# Substitutions in a minibinder against an NHL repeat protein

The target is an NHL repeat-containing protein from Bdelloidea.

Target sequence: MKWMEGAKQGIVVAGGQGQGNGLTQLSCPEGVVVDELGTVYVADCGNDRIMRWSKGATQGSVIVGGNGKGGQSNQFNMPFGLSFDRHGNLYVVDYGNHRVQKFNIESNK

Starting binder sequence: SPNAPPEVRAALPRYRRRFNVMMAELEYLQRNSPSFSDEDREVFGRILRQMRARYDARVRAVLQ

Co-folded model of the target and the binder:
Amino acid sequence: MKWMEGAKQGIVVAGGQGQGNGLTQLSCPEGVVVDELGTVYVADCGNDRIMRWSKGATQGSVIVGGNGKGGQSNQFNMPFGLSFDRHGNLYVVDYGNHRVQKFNIESNK
Amino acid sequence: SPNAPPEVRAALPRYRRRFNVMMAELEYLQRNSPSFSDEDREVFGRILRQMRARYDARVRAVLQ
């Protein structure tokens, strides 16, 4: 329930922007990982949030961030990269806050 | 086919410098943070390598 707002505007992030050649792509590169279920996770750097796109979905959802740019635990400032550890925790490089955040991500069912 | 707009090509050196500064700061943090476990450093290192690879691909696309 908490992260249903905003994400439903249909920000569809399929593979980030591997072919983009605009200035935003150069200043705020997006990290992407895919889990074993085929779910795509994107560090949407320009919008200070992490998006999740279930396999086959035409819409993504915000799973963390999207609460304004900032340093609170539910905020990011230029989140650049992400990856999972072997336990399924998500690490996010929150560059503008000079920190790495670790999240226990619930199942995306 | 070289399709990047001229203003993007002209800005590229400046954005590459910013990226390299950011990466150096993150690499320093990866090596030197006293609060990172060995697994934290490994995951962070993987992220940094992925970020650089993606950025290099982006630069190549702009320069084509």
């Amino acid at each position: 329930m908490k992260w249903m707002e905003g994400a439903k505007q249909g920000i569809v992030v399929a593979g980030g922007q591997g072919q983009g050649n605009g200035l935003t792509q150069l200043s705020c590169p997006e990290g992407v990982v895919v889990d074993e279920l085929g779910t795509v996770y994107v560090a949407d750097c320009g919008n200070d949030r992490i998006m999740r796109w279930s396999k086959g979905a035409t819409q993504g959802s915000v799973i963390v961030g999207g609460n304004g740019k900032g340093g609170q635990s539910n905020q990011f400032n230029m989140p650049f990269g992400l990856s999972f550890d072997r336990h399924g925790n998500l690490y996010v490089v929150d560059y503008g806050n000079h920190r790495v955040q670790k999240f226990n991500i619930e199942s995306n069912k | 086919s070289p399709n990047a707009p001229p203003e993007v090509r002209a800005a590229l050196p400046r954005y590459r410098r910013r990226f390299n500064v950011m990466m150096a700061e993150l690499e320093y943090l990866q090596r030197n943070s006293p609060s990172f476990s060995d697994e934290d450093r490994e995951v962070f290192g993987r992220i940094l390598r992925q970020m650089r690879a993606r950025y290099d691909a982006r630069v190549r696309a702009v320069l084509q």

All structures here, and all verdicts on whether a change strengthens, weakens or maintains binding, are computed rather than measured.

## 1. Mutant V8S+L26M

In the starting binder, loop residue V8 packs against target G22 and L23, while L26 in helix 1 rests on target V93 and Y95. The pair of substitutions is predicted to be beneficial, and the mutant becomes the template, the design on which further changes are made.

M26 keeps the leucine's partners, but S8 makes no lasting contact. The binder shifts: its L12 and Y15 leave target L26, Y15 also leaves target S27, and its L29 reaches target R99. Releasing a hydrophobic contact and adding a flexible methionine may allow a better seating, though neither change can be credited alone.

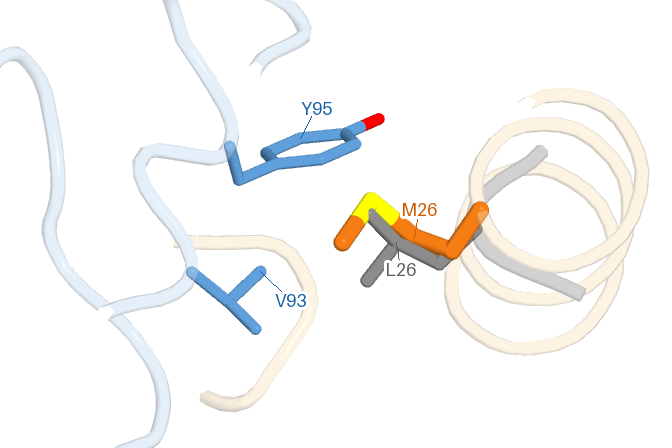
L26M beside target V93 and Y95, with the old side chain in gray, the new one in orange and target residues in blue. These views use one predicted model apiece and draw its polar contacts as dashes; some don't hold up in repeat predictions, and the text doesn't count them.

## 2. Mutant I47L

Binder I47, in helix 2, lies against target strand residues G81, L82, S83, Y91 and V93. With leucine, predicted binding is far weaker, and the template is kept.

The mutant cannot be placed on the target with confidence, so its contacts offer no explanation. Since the two residues are isomers, the site may be sensitive to where the side chain branches.

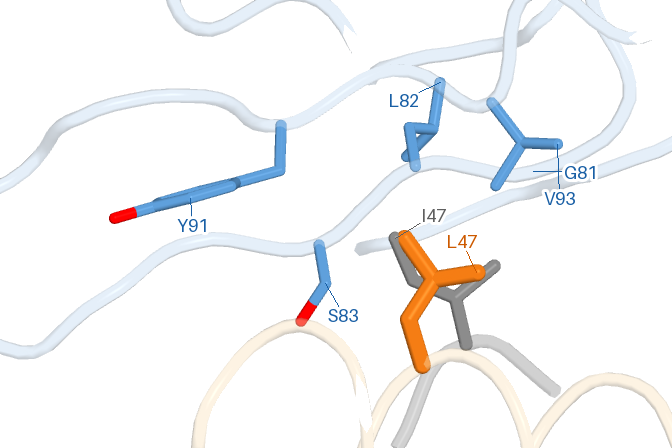
I47L with target G81, L82, S83, Y91 and V93.

## 3. Mutant E25I+R46I

E25 in binder helix 1 hydrogen-bonds to target Y95, and R46 in helix 2 to target S83 and the F84 backbone. Replacing both is expected to reduce affinity, so neither change is retained.

I25 packs against target H98, while I46 only grazes target S83. An isoleucine side chain cannot form hydrogen bonds, and the new packing probably fails to repay the lost polar contacts.

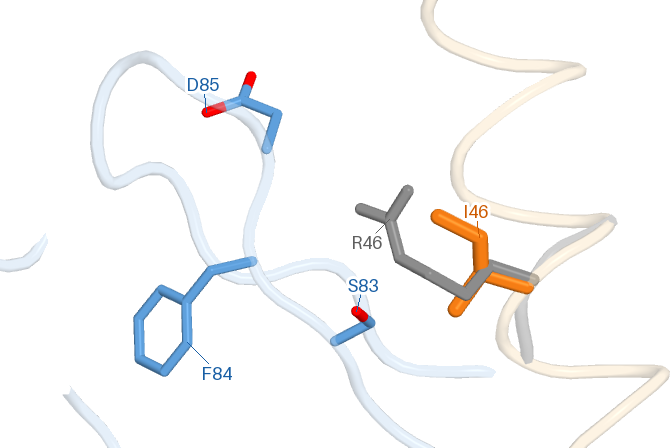
R46I with target S83, F84 and D85.

## 4. Mutant S1M+F44W

The binder's N-terminal S1 has no stable partner, whereas F44 in helix 2 contacts target V93 and V100. This combination is predicted to destabilize the complex and is set aside.

M1 reaches target C28 and G46, and W44 keeps the phenylalanine's partners. However, binder L29 loses target R99, and binder I47 loses target Y91. The larger ring may disturb nearby packing, although an effect of M1 cannot be excluded.

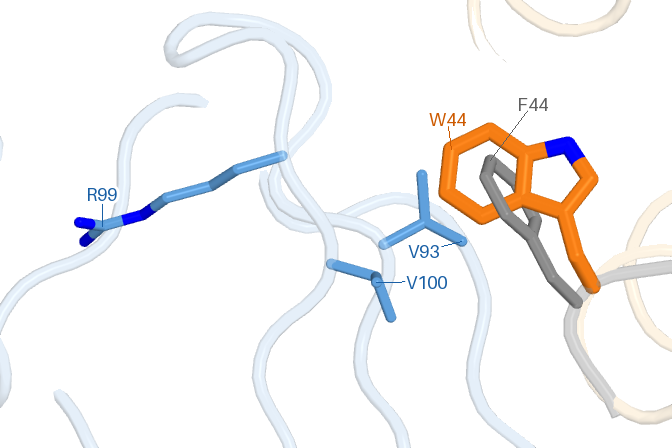
F44W with target V93, R99 and V100.

## 5. Mutant E25F+M26Y

These positions are neighbors in binder helix 1, where E25 hydrogen-bonds to target Y95 and M26 lies on target V93 and Y95. The mutant is predicted to be deleterious, and the template stands.

Both new rings touch target H98. Y26 also preserves the methionine's packing and hydrogen-bonds to the backbone of target D94 and Y95. Helix 2 gains contacts, including a salt bridge from D40 to target K102, while binder L29 loses target R99. The contacts do not readily explain the result.

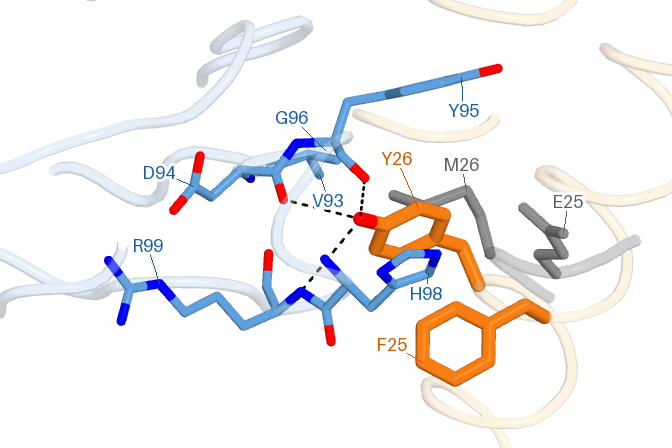
E25F+M26Y with target V93, D94, Y95, G96, H98 and R99.

## 6. Mutant F44V

The ring of F44 projects from binder helix 2 onto target V93 and V100. Valine here is expected to enhance affinity, and this mutant becomes the template.

V44 touches only target V100, and binder E39 stops packing against target D85. Contact is thus lost while the prediction improves. One plausible reading is that a compact side chain lets the helix settle more comfortably against the target strands, which also fits the result for the mutant containing W44.

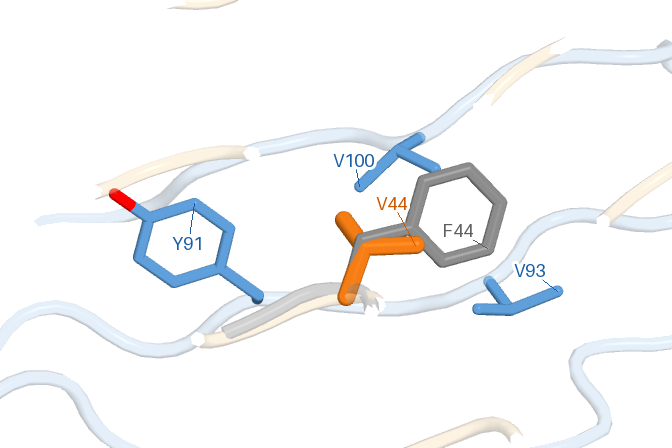
F44V with target Y91, V93 and V100.

## 7. Mutant S1I+R58Y

In the current template, terminal S1 brushes target C28, and R58 in helix 2 forms a salt bridge with target E30. Predicted binding is weaker after the two substitutions, which are dropped.

Neither new residue holds a steady contact. The binder moves, gaining contacts along helix 1, but its R54 loses both a salt bridge to target E30 and a hydrogen bond to the target F80 backbone. Loss of the charge pairing around target E30 is a likely cause, though R58Y is not tested alone.

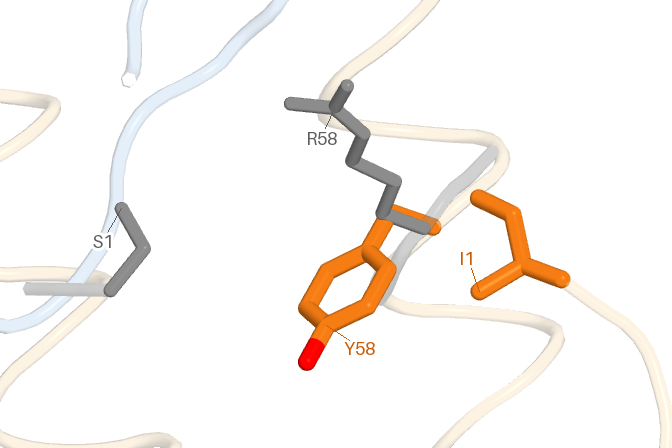
S1I+R58Y, with the old binder superimposed on the new pose and no target residue near enough to draw.

## 8. Mutant N3L+D40A

N3, in the binder's N-terminal loop, rests on target F80. D40 in helix 2 packs against target Y91 and hydrogen-bonds to it. Together the substitutions are predicted to be roughly neutral, leaving the template unchanged.

L3 and A40 preserve the packing, and binder E39 again packs against target D85. The hydrogen bond to target Y91 appears dispensable, unless a gain from leucine conceals its loss.

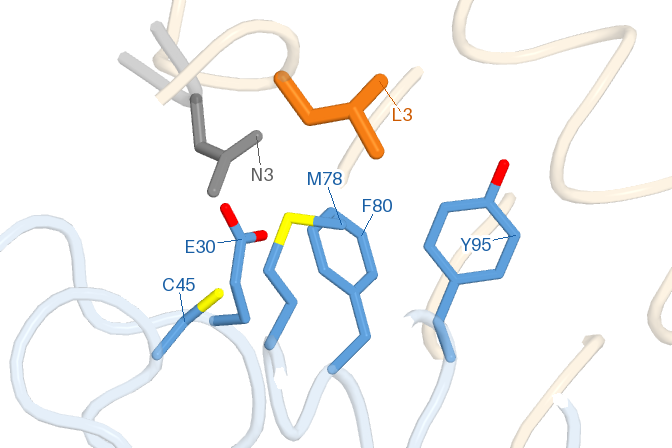
N3L with target E30, C45, M78, F80 and Y95.

## 9. Mutant E39S+D40Y

Early in binder helix 2, E39 forms a salt bridge with target R86 while lying near the like-charged target D85. Its neighbor D40 hydrogen-bonds to target Y91. The mutant is expected to reduce affinity and is not adopted.

S39 makes only glancing contacts, and Y40 spreads over target Y91 and V100. Despite some gains elsewhere, binder F36 loses its hold on target V100. The cost may come from the missing salt bridge, from tyrosine displacing F36, or from both.

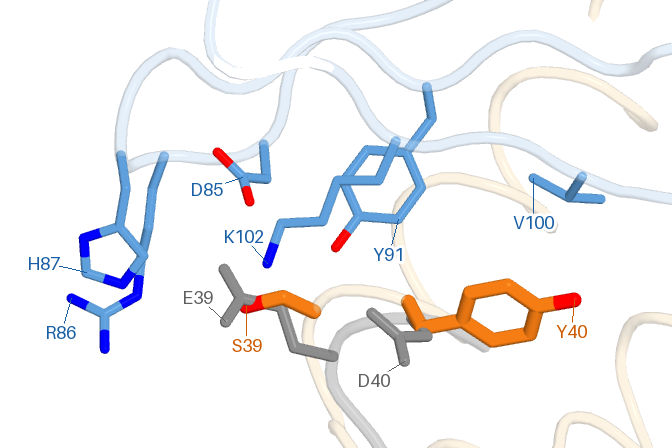
E39S+D40Y with target D85, R86, H87, Y91, V100 and K102.

## 10. Mutant V43W

V43 in binder helix 2 sits against target D85 and Y91. Tryptophan is predicted to destabilize the complex severely, so valine stays.

W43 keeps these partners and adds target F84, but binder R46 loses its hydrogen bonds to target S83 and the F84 backbone. Positions 43 and 46 are about a helical turn apart, and the bulky indole probably crowds the arginine out of place.

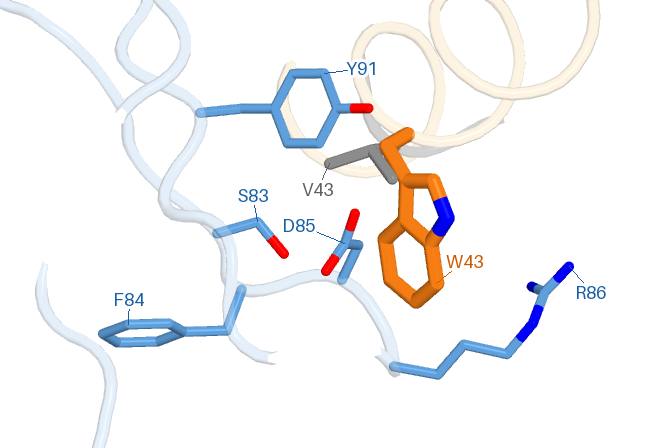
V43W with target S83, F84, D85, R86 and Y91.

## 11. Mutant E25D

This substitution shortens E25, the helix 1 residue that hydrogen-bonds to target Y95, while preserving its charge. Predicted binding is about the same, and the template keeps glutamate.

D25 scarcely reaches target Y95, so the hydrogen bond seems to contribute little. In hindsight, this makes R46I the likelier liability in mutant 3, although isoleucine at position 25 could carry its own cost.

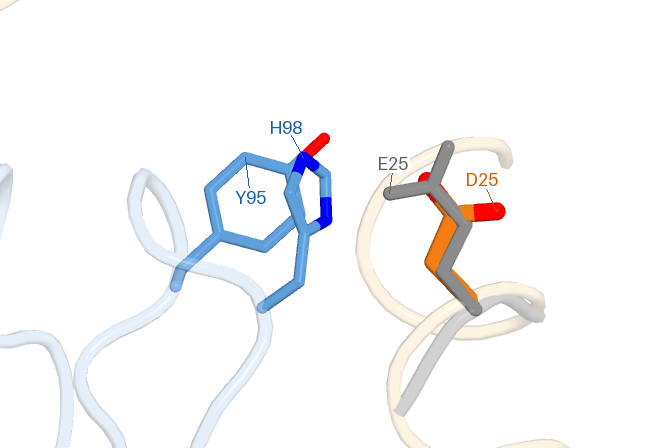
E25D with target Y95 and H98.

## 12. Mutant F36V

F36, in the loop between the binder's helices, leans on target V100. Its replacement by valine is predicted to be deleterious and is not carried forward.

V36 has no persistent contact with the target. Hydrophobic character alone seems insufficient here, presumably because the side chain must also span the distance from the loop to the target strand.

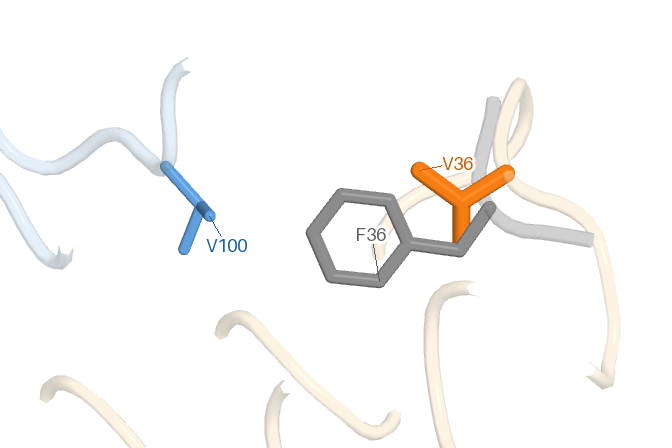
F36V with target V100.

## 13. Mutant E25D+F36E

Binder E25 links helix 1 to target Y95 by a hydrogen bond, and loop residue F36 covers target V100. The double substitution gives weaker predicted binding, and the template is retained.

D25 skims target Y95 and H98, and E36 finds no steady partner, although binder E39 gains contacts with target D85 and R86. Because E25D alone is predicted to be neutral, F36E is the probable cause: a carboxylate is a poor match for a valine surface.

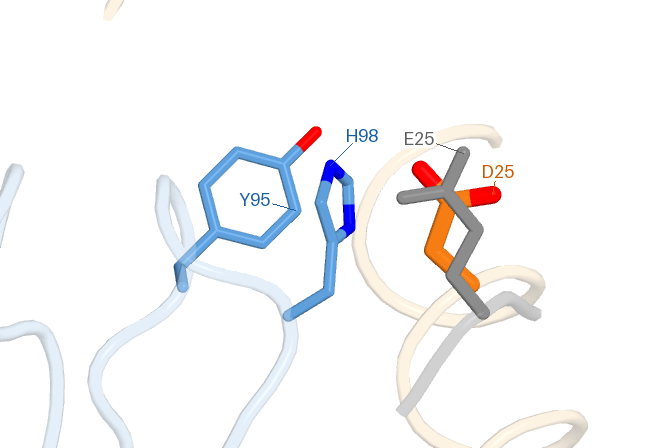
E25D in the double mutant, with target Y95 and H98.

## 14. Mutant F36L+Q50L

Loop residue F36 packs against target V100, while Q50 in binder helix 2 lightly touches target L82 and S83. Leucine at both positions is expected to reduce affinity sharply, and the mutant is discarded.

L36 fails to engage the target, and L50 merely brushes target Q9. The binder shifts, and its R54 loses the salt bridge to target E30 and the hydrogen bond to the target F80 backbone. Weakening separate parts of the interface may explain the large effect, but each substitution's share is unknown.

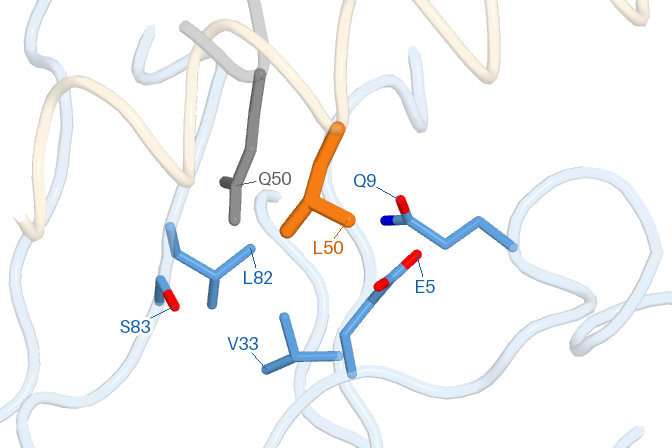
Q50L with target E5, Q9, V33, L82 and S83.

## 15. Mutant I47N+R58Y

In binder helix 2, I47 occupies the patch formed by target G81, L82, S83, Y91 and V93, and R58 pairs with target E30. The mutant is predicted to be strongly deleterious, so both original residues remain.

N47 hydrogen-bonds to target S83 and the G81 and L82 backbone, but loses target Y91. Y58 has no stable contact. As the binder moves, its R46 loses the bond to target S83, and its R54 parts from target E30. The new hydrogen bonds probably cannot offset both burying a polar amide and losing the salt bridges.

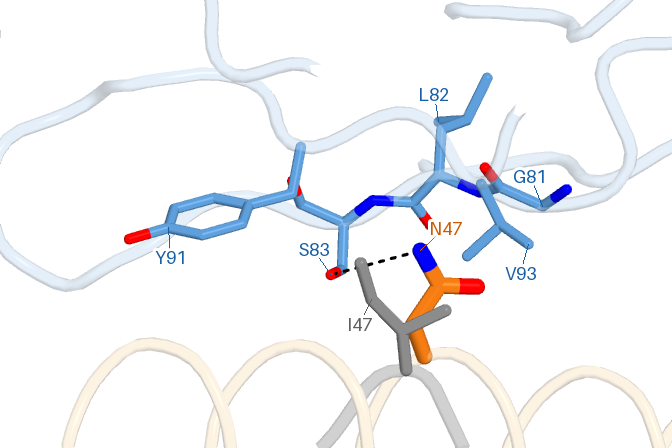
I47N with target G81, L82, S83, Y91 and V93.

## 16. Mutant P2F+N3M

In the binder's N-terminal loop, P2 has no regular partner and N3 lies on target F80. These substitutions are predicted to stabilize the complex, and both enter the template.

F2 packs against target M78 and Y95, while M3 maintains the contact with target F80. Covering more of this aromatic and sulfur-containing surface with nonpolar side chains is the likely benefit. F2 supplies the new contacts, but methionine or the removal of proline's backbone constraint could also contribute.

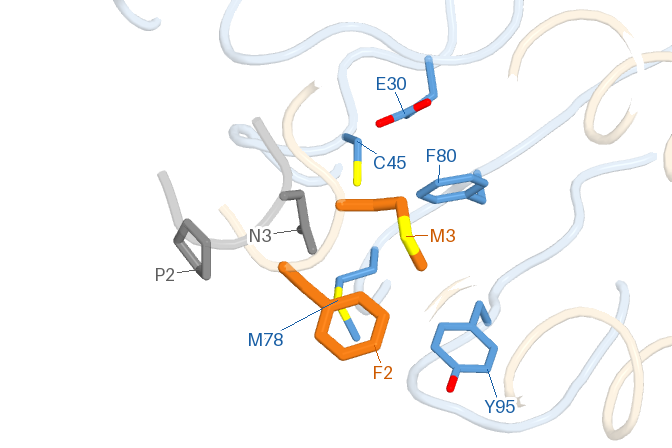
P2F+N3M with target E30, C45, M78, F80 and Y95.

## 17. Mutant M3G+D40Y

Binder loop residue M3 contacts target F80. In this template, D40 of helix 2 both hydrogen-bonds to target Y91 and forms a salt bridge with target K102. Predicted binding is much weaker for the mutant, which is not kept.

G3 hardly touches target E30 and F80. Y40 packs against target Y91 and V100 but makes neither polar interaction. Lost packing, a more flexible loop and the missing salt bridge may together outweigh the contacts that binder E39 gains nearby.

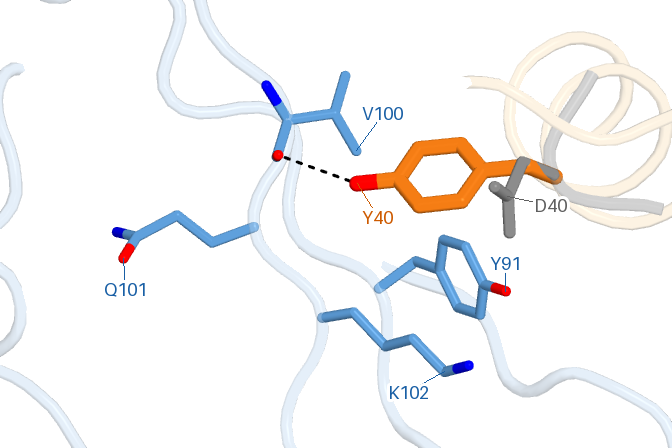
D40Y with target Y91, V100, Q101 and K102.

## 18. Mutant M22W+R46Y

M22 in binder helix 1 nestles against target F80 and Y95, and R46 in helix 2 hydrogen-bonds to target S83 and the F84 backbone. The aromatic pair is expected to reduce affinity greatly, and the template stands.

W22 keeps target Y95 but trades F80 for V93, and Y46 touches target S83 without hydrogen bonding. Binder M26 also loses target Y95, and binder R54 loses its bond to the target F80 backbone. Rigid rings seem unable to reproduce the fit of the flexible originals, though either substitution could dominate.

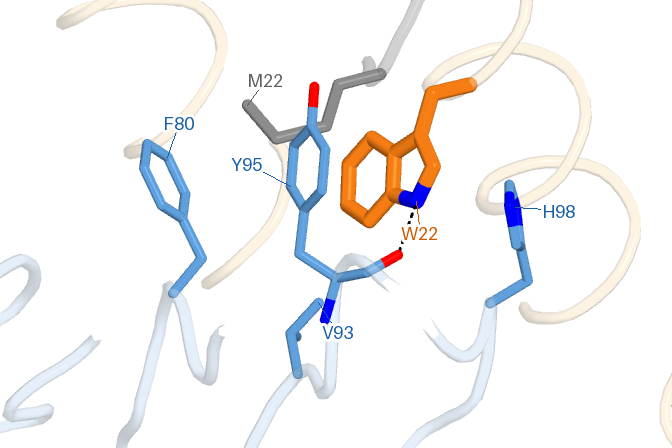
M22W with target F80, V93, Y95 and H98.

## 19. Mutant I47Y

Binder I47 extends from helix 2 to target G81, L82, S83, Y91 and V93. Tyrosine is predicted to be highly deleterious and is rejected.

Y47 lies on target F80, G81 and V93, giving up the rest of the patch. Binder S1 and F2 lose target C28 and M78, respectively, and binder R54 loses a hydrogen bond to the target E30 backbone. Taken with the leucine and asparagine mutants, this suggests a site closely matched to isoleucine's size and shape.

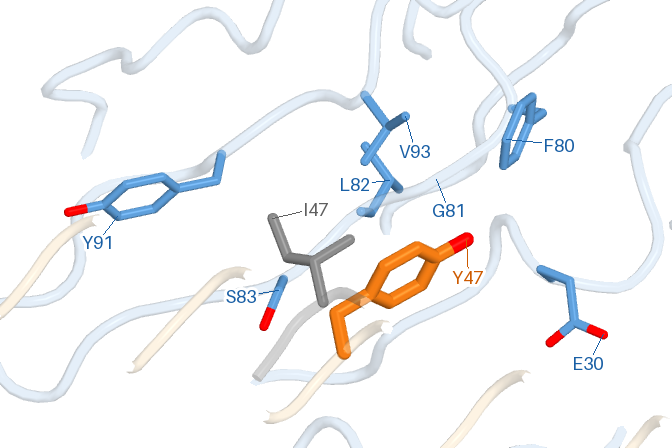
I47Y with target E30, F80, G81, L82, S83, Y91 and V93.

## The resulting design

The best design is mutant 16, which carries P2F+N3M+V8S+L26M+F44V relative to the start. Its predicted binding is far stronger than the starting binder's, and its interface is modelled with confidence.

Final binder sequence: SFMAPPESRAALPRYRRRFNVMMAEMEYLQRNSPSFSDEDREVVGRILRQMRARYDARVRAVLQ

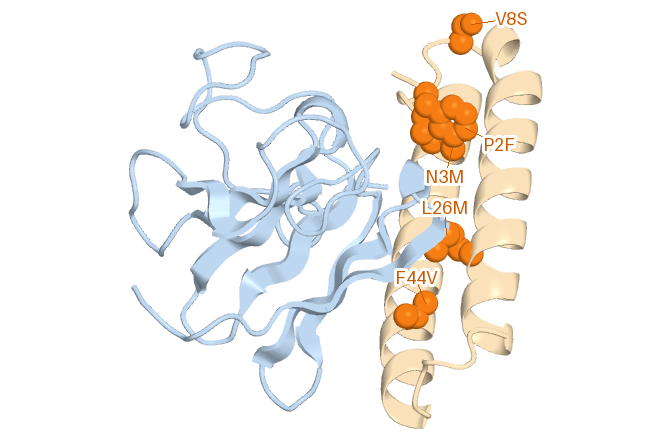
The final complex, with the target in pale blue, the binder in pale orange and side chains that differ from the start as orange spheres.

## What this target wants from a binder

The predictions favor a helix that presents compact hydrophobic side chains to the target strands around S83, Y91, V93 and V100: isoleucine at binder position 47 and valine at 43 and 44. Longer nonpolar residues suit the surroundings. Binder F2, M3, M22 and M26 cover the surface around target M78, F80 and Y95, and binder F36 reaches target V100 where valine, leucine and glutamate do not.

The favored designs also keep their polar anchors, with binder R46 bonding to target S83 and the F84 backbone, and binder R54 and R58 pairing with target E30. Binder E39 and D40 complement target R86 and K102, although their separate value is uncertain. The hydrogen bond from binder E25 appears optional.

The predictions argue against reshaping position 47, placing large rings at 40, 43 or 44, and exchanging the anchoring arginines for uncharged residues. Added contacts are no assurance of stronger predicted binding, especially when the new side chain dislodges a neighbor.